# Substitutions in a minibinder against a Paracoccus ribbon-helix-helix protein

The target was a ribbon-helix-helix domain-containing protein from Paracoccus.

Target sequence: MIDLPPMDRPRKRSVMVEGHPTSVSLEDAFWSGLRRMAQSEGLGLSQLVAEIDRRRPVEVGLATAIRLAVLARREQPPAEMADARHQVGAARQDDPVNDGGR

Starting binder sequence: SIAEELARAAVNELERILNAIDVLADRGYISVDTAKRIFEILRRALEKMPSDTPELRRLREFAEKALEEVKEEILEKLRRRQ

Folding the sequences together gives this model.
């Protein structure tokens, strides 16, 4: 027997996309996931939605794009996303800063 | 205008604050009473937003609606944990 989560109908959620108030209908689980994505990226919720809207294929509706983004985040890749790359650009410095001592 | 740029920045900051409160609520780090106090502070701050142009009115109305929606979500979440 499969455990099922609480299931609610979509609710209208207020977002601002490029200065325009609009709404998107999302179930609580997807809305909560989207908010957690925004938190981890340091973005306002409307900023994250605007980014998703800008990058979605035209044939994919905004609510669907958001659900897909939330789904993809929950399947986050392994820890290799933690990287030491380029926290500073210092690796490009000239190397021959030897002690000119001879 | 400068006023509209400041109002947009305030809306962005409101959303970031609401995200932080949501994280605290998910983790059980914030009480119902503390959350209510924070939401009242935010509500009073929104009352100070200007609304004397259509764009400013639209931004303030959006902020008020967003606050109320998140407040209802978070208080419901906190009641469920108690």
């Amino acid at each position: 027997m499969i455990d099922l989560p609480p299931m609610d109908r979509p609710r209208k959620r207020s977002v601002m996309v490029e200065g325009h108030p609009t709404s998107v209908s999302l179930e609580d689980a997807f809305w909560s996931g989207l908010r957690r994505m925004a938190q981890s990226e340091g973005l306002g919720l409307s900023q994250l939605v605007a980014e998703i809207d800008r990058r979605r294929p035209v044939e994919v509706g905004l609510a669907t794009a958001i659900r897909l983004a939330v789904l993809a985040r929950r399947e986050q890749p392994p820890a290799e996303m933690a990287d030491a790359r380029h926290q500073v650009g210092a690796a490009r410095q000239d190397d021959p800063v030897n002690d000119g001592g001879r | 205008s400068i006023a509209e740029e400041l109002a947009r920045a305030a809306v962005n900051e409101l959303e970031r604050i609401l995200n932080a409160i949501d994280v605290l609520a998910d983790r059980g780090y914030i009480s119902v009473d503390t959350a209510k106090r924070i939401f009242e502070i935010l509500r009073r701050a929104l009352e100070k937003m200007p609304s004397d142009t259509p764009e400013l009115r639209r931004l303030r109305e959006f902020a008020e609606k967003a606050l109320e929606e998140v407040k209802e979500e978070i208080l419901e979440k906190l009641r469920r944990r108690q």

All structures and changes in binding described here were computational predictions, untested by experiment.

## Trial 1: R16H/E73Q

R16H/E73Q ranked far lower than the starting design, which served as the baseline. In that design, binder Arg16 on helix 1 hydrogen-bonded to target Gln47, while binder Glu73 on helix 3 hydrogen-bonded to target Trp31 and formed a salt bridge with target Arg35. The variant could not be placed reliably and was discarded. Histidine's shorter reach or glutamine's lack of charge could have been responsible.

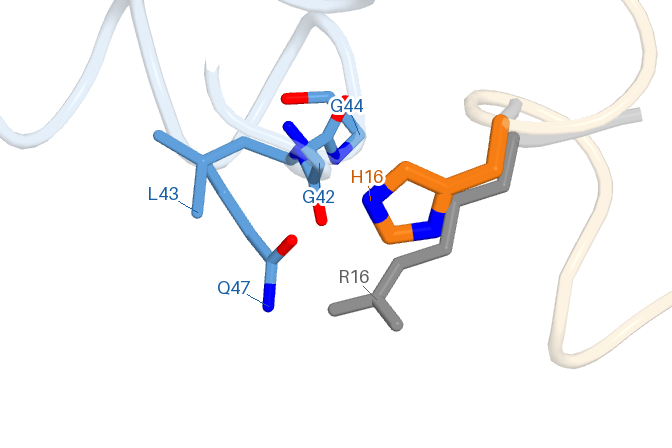
R16H overlaid on the baseline pose, with the old side chain in gray, the new one in orange and target Gly42, Leu43, Gly44 and Gln47 in blue. The close-ups each come from a single predicted structure, whose polar contacts are dashed; the description keeps to bonds found in a majority of the models.

## Trial 2: F62W/E69L

F62W/E69L was predicted to be severely damaging and was dropped. Both original residues engaged a target strand: binder Phe62 lay against its Ser14, Val15 and Met16, and binder Glu69 hydrogen-bonded to the backbone and side chain of its Ser14. No dependable complex emerged for the variant. A leucine side chain cannot make those bonds, and tryptophan may have been too bulky.

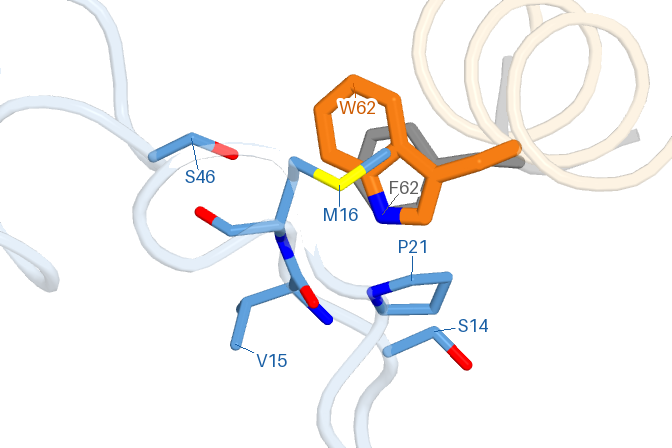
F62W beside target Ser14, Val15, Met16, Pro21 and Ser46.

## Trial 3: D26Q/F62V

The D26Q/F62V variant greatly underperformed the baseline in silico and was set aside. Glutamine removed the charge that paired binder Asp26 with target Arg36, and valine offered the target strand much less surface than Phe62 had. With the variant's binding mode uncertain, neither loss could be singled out.

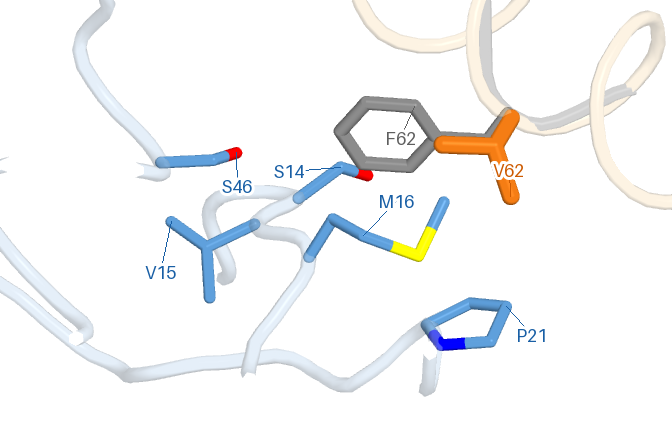
F62V superimposed on the baseline pose near target Ser14, Val15 and Met16.

## Trial 4: N19L

N19L was predicted to be tolerated, ranking about level with the baseline, but was not adopted. Binder Asn19, on helix 1, had rested against target Arg35 and Gln39, with hydrogen bonds to Gln39 and the target Leu43 backbone. Leucine instead contacted target Arg35, Ala38 and Gly44, while binder Glu15 lost its packing against Gly44. New nonpolar contact plausibly offset the lost hydrogen bonds.

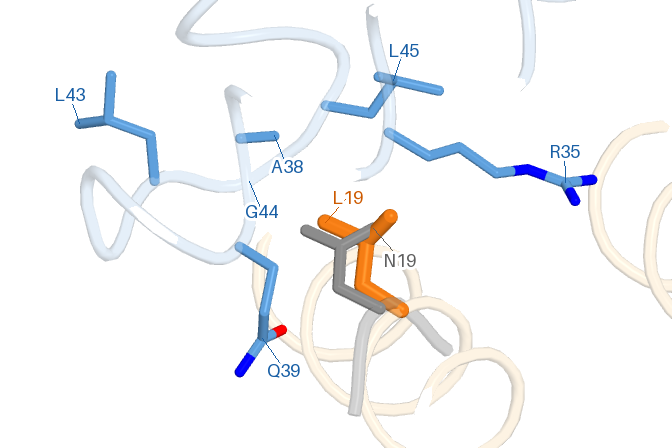
N19L among target Arg35, Ala38, Gln39, Leu43 and Gly44.

## Trial 5: D22Y/F62R

D22Y/F62R ranked worse, leaving the baseline unchanged. Binder Asp22, on helix 1, had formed a salt bridge with target Arg35 and a hydrogen bond with target Gln39. Tyrosine removed that charge, while arginine at binder position 62 put a cation where a ring had met the nonpolar target Val15 and Met16. Either could have contributed, but the model settled on no clear arrangement.

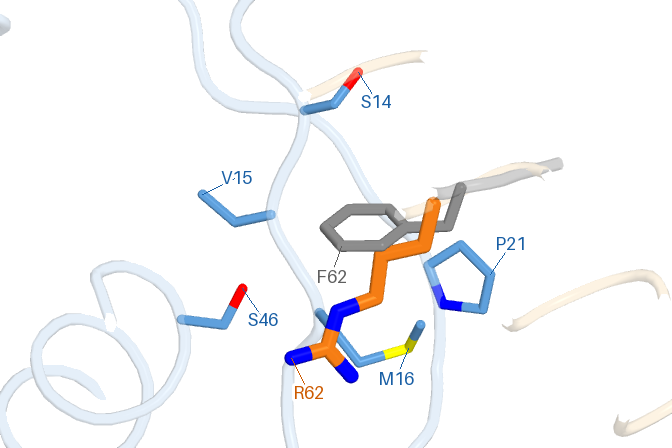
F62R laid onto the baseline pose, with target Ser14, Val15 and Met16.

## Trial 6: E76A

E76A ranked about the same as the baseline and was not carried forward. Binder Glu76, on helix 3, only grazed target Arg11, and alanine made no persistent contact. The glutamate therefore appeared to contribute little in this background.

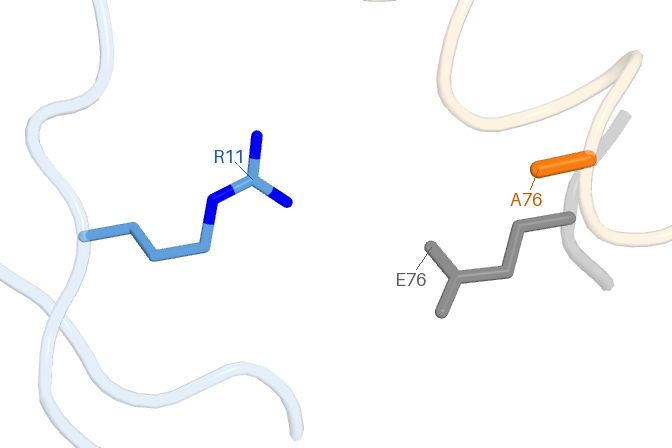
E76A and target Arg11.

## Trial 7: E15S/E73R

With E15S/E73R, the design ranked far worse, and the baseline stood. Binder Glu15, on helix 1, had nestled against target Gly44, Leu45 and Ser46, hydrogen-bonding to the backbone of Leu45 and Ser46 and to the Ser46 hydroxyl. Serine was probably too short to do likewise, and arginine at binder position 73 would be expected to repel target Arg35. The variant had no reliable pose in which to check either idea.

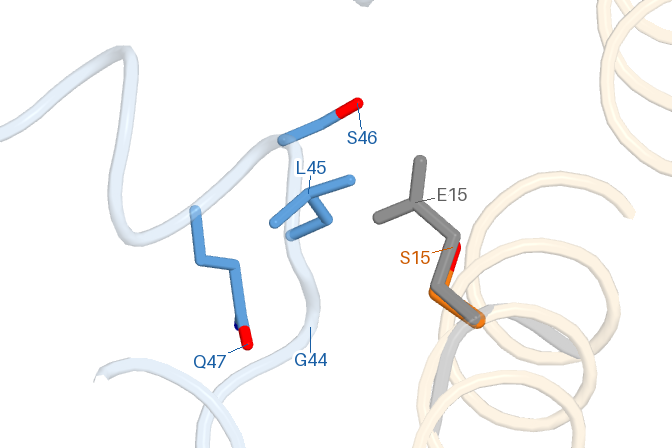
E15S overlaid on the baseline pose beside target Gly44, Leu45, Ser46 and Gln47.

## Trial 8: E55Q/E69L

E55Q/E69L underperformed in silico by a wide margin and was rejected. Binder Glu55, on helix 3, had no lasting target contact, whereas binder Glu69 held target Ser14 through hydrogen bonds. As in trial 2, a variant carrying E69L could not be positioned with confidence. This cast suspicion on the loss of Glu69, although neither trial isolated it.

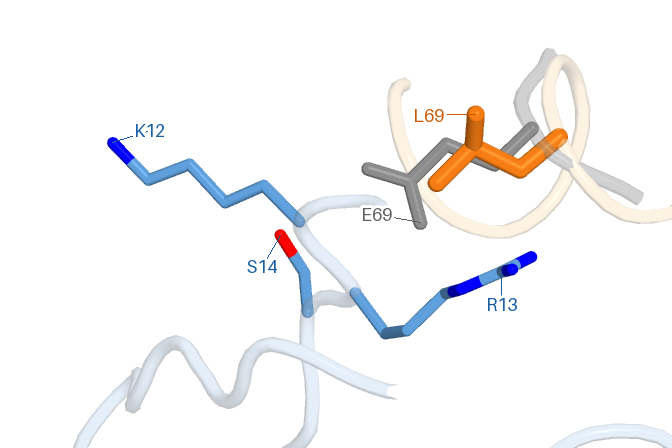
E69L near target Lys12, Arg13 and Ser14.

## Trial 9: E15Y/N19M

E15Y/N19M was predicted to be highly damaging and was not kept. Its bound geometry was unresolved. Because binder position 19 had already accepted the nonpolar leucine, tyrosine was the likelier cause: a bulky, neutral ring would poorly imitate the carboxylate that bonded to target Leu45 and Ser46.

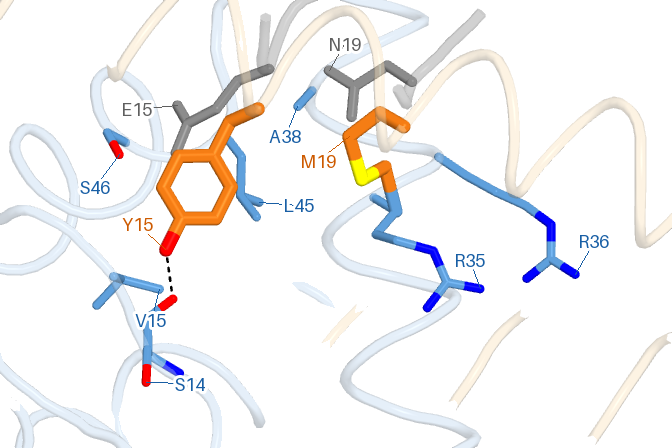
E15Y/N19M with target Ser14, Val15, Arg35, Ala38, Leu45 and Ser46.

## Trial 10: E15F/R16E

The pair E15F/R16E ranked far lower than the baseline, which was retained. The phenylalanine side chain could not reproduce the hydrogen bonds to target Leu45 and Ser46, and glutamate reversed the charge of the binder residue that had reached target Gln47. No convincing complex was obtained, and the effects could not be separated.

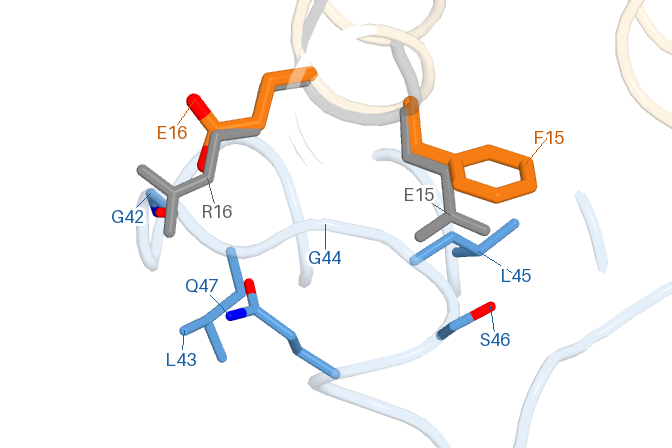
E15F/R16E superimposed on the baseline pose, with target Gly42 through Gln47.

## Trial 11: E15N

E15N alone ranked far worse and was discarded. Asparagine is polar, but shorter than glutamate and uncharged, and this change sufficed to leave the binder without a well-defined placement. Target Leu45 and Ser46 begin a helix, where exposed backbone amides generally favor an anion. Binder Glu15 thus seemed to cap that helix, a role that probably depended on its reach, its charge or both.

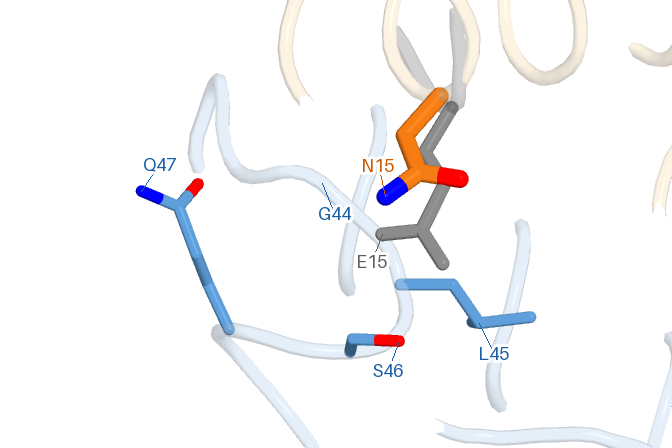
E15N laid onto the baseline pose next to target Gly44, Leu45, Ser46 and Gln47.

## Trial 12: N12K/R16S

N12K/R16S strongly underperformed in silico, so the starting design remained the baseline. Binder Asn12 and Arg16, a turn apart on helix 1, had both met target Gln47, by packing and hydrogen bonding respectively. The variant's orientation was uncertain. Lysine may have fitted poorly, or serine may have fallen short of the target.

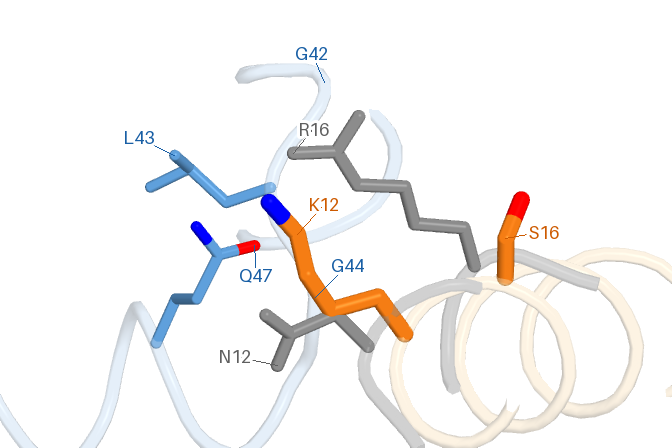
N12K/R16S with target Gly42, Leu43, Gly44 and Gln47.

## Trial 13: R27E

R27E was predicted to be advantageous and became the baseline. Binder Arg27, on helix 1, had made no stable target contact, and glutamate only brushed target Arg36, so direct contacts explained little. A plausible reason was electrostatic, since a negative charge replaced a positive one near the target's arginine-bearing helix.

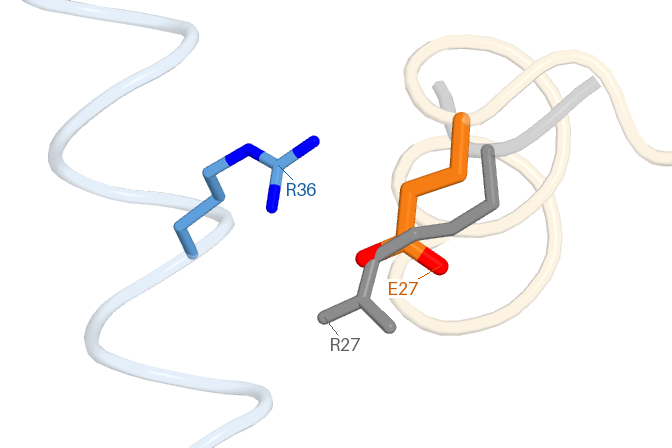
R27E and target Arg36.

## Trial 14: V70A

V70A ranked higher than the R27E baseline and was also carried forward. Binder Val70, on helix 3, had pressed against target Arg35, which alanine scarcely reached. Reduced contact did not itself explain the gain, though the smaller side chain may have given Arg35 more room among its polar partners on the binder.

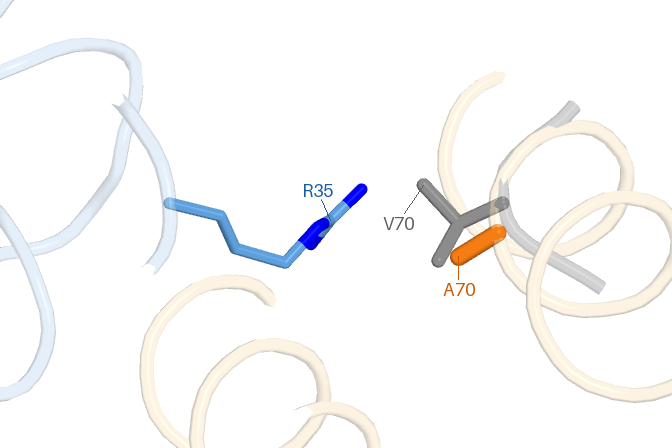
V70A beside target Arg35.

## Trial 15: D26S/E69K

Added to the R27E/V70A baseline, D26S/E69K ranked far lower and was dropped. Binder Asp26 had been salt-bridged to target Arg36, and binder Glu69 hydrogen-bonded to target Ser14. Neither replacement kept a steady hold on the target, and the binder adopted a different pose. One or both acids probably helped to set its orientation.

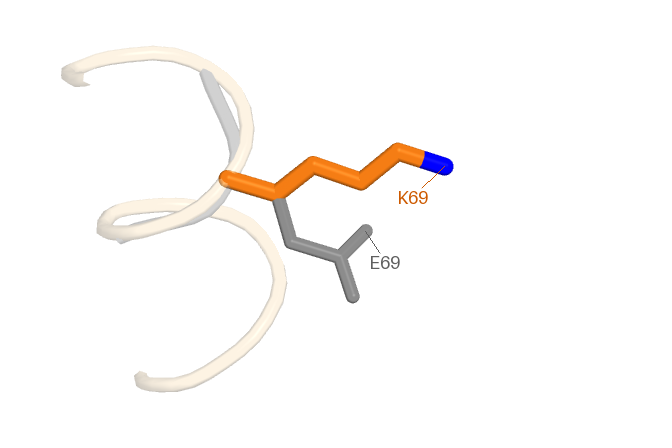
E69K, with the baseline binder laid onto the variant's pose and no target residue near enough to draw.

## Trial 16: N19D/F62Y

N19D/F62Y underperformed the baseline in silico and was not retained. Binder Asp19 formed a salt bridge with target Arg35 in place of a hydrogen bond, and bonded to the backbone of target Leu45 rather than Leu43. Binder Tyr62 preserved the strand packing and added a hydrogen bond to target Ser46. Packing against target Arg36 passed from binder Asp26 to Val23. These contacts did not account for the decline, though burying the new polar groups may have cost more than their bonds repaid.

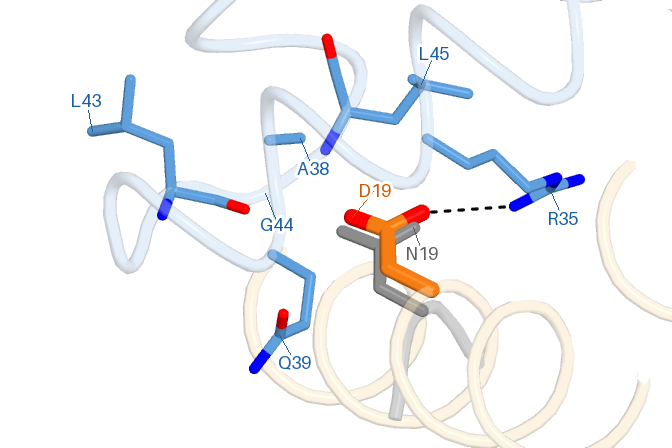
N19D among target Arg35, Gln39, Leu43 and Leu45.

## Trial 17: F62G

F62G was predicted to be severely damaging and was rejected. Where binder Phe62 had covered target Ser14, Val15 and Met16, glycine made only glancing contact with Met16. Binder Asn12 also lost a hydrogen bond to the target Gly44 backbone. This single substitution suggested that bulk against the strand mattered, although glycine may also have destabilized helix 3.

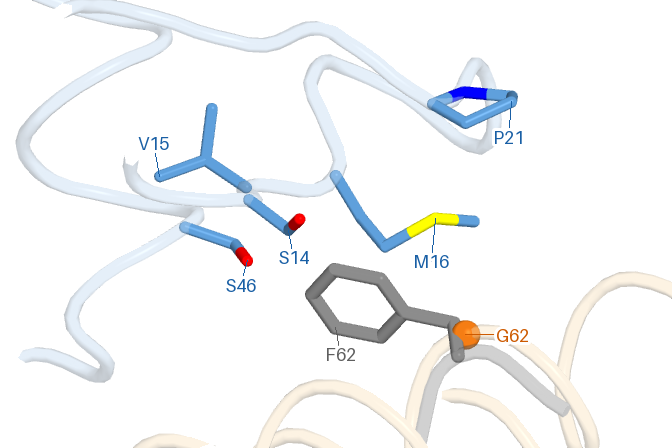
F62G with target Ser14, Val15, Met16, Pro21 and Ser46.

## Trial 18: A20E/R58M

A20E/R58M outperformed the baseline in silico and was adopted. On helix 1, binder Ala20 had hardly reached target Gln39, whereas glutamate lay against it and hydrogen-bonded to it. On helix 3, binder Arg58 had contacted target Pro21, and methionine extended this nonpolar contact to target Met16. Binder Asp26 lost its packing against target Arg36 but kept the salt bridge. Either substitution, or both, could have supplied the gain.

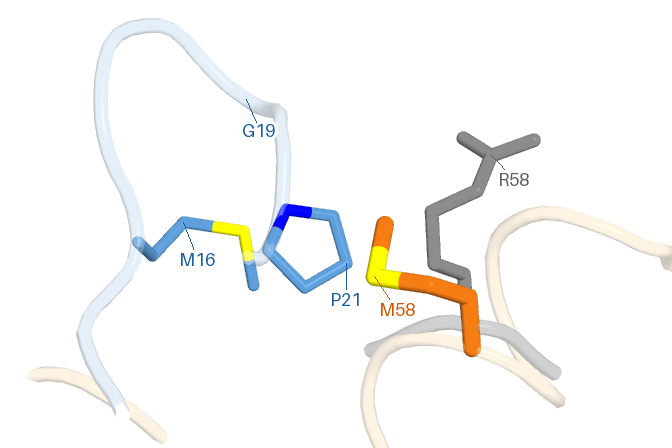
R58M near target Met16, Gly19 and Pro21.

## The resulting design and what the target favored

The best design carried A20E/R27E/R58M/V70A. It ranked far higher than the starting design, and its interface was modelled with confidence.

Final binder sequence: SIAEELARAAVNELERILNEIDVLADEGYISVDTAKRIFEILRRALEKMPSDTPELRMLREFAEKALEEAKEEILEKLRRRQ

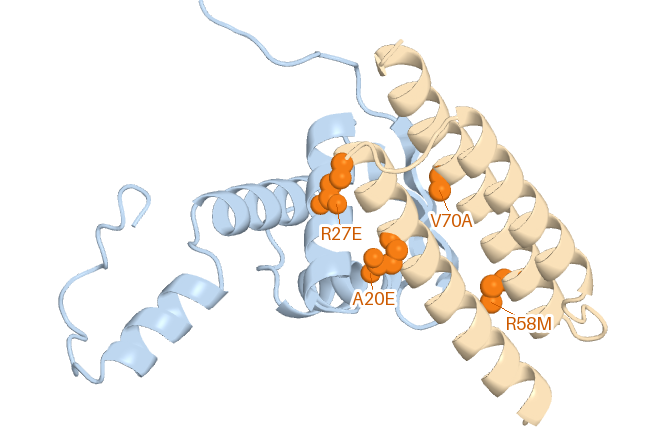
The final complex, with the target in pale blue, the binder in pale orange and side chains that differ from the start as orange spheres.

The predictions favored a binder that met the target's helices with acidic side chains and its strands with nonpolar bulk and hydrogen bonds. The clearest requirements, each supported by a single substitution, were binder Glu15, bonding to the helix start at target Leu45 and Ser46, and binder Phe62, covering target Ser14 to Met16. Every variant altered at either position ranked lower, including those that paired another aromatic residue at 62 with a second change.

Paired substitutions gave less direct support for keeping binder Asp22, Asp26 and Glu73 opposite target Arg35 and Arg36, and binder Glu69 at target Ser14. The same held for binder Asn12 and Arg16, which in the final model lay against target Gln47 and Leu43 respectively.

Around this core, the predictions favored glutamate at binder position 27, the small alanine at 70, and glutamate at 20 combined with methionine at 58. In the starting design, position 19 tolerated leucine and position 76 alanine, although binder Glu76 formed a salt bridge with target Arg11 in the final model. The changes to avoid, on this computed evidence, were shortening or neutralizing Glu15, removing the Phe62 ring, and replacing the acids that faced target Ser14, Arg35 and Arg36 with neutral or positive side chains.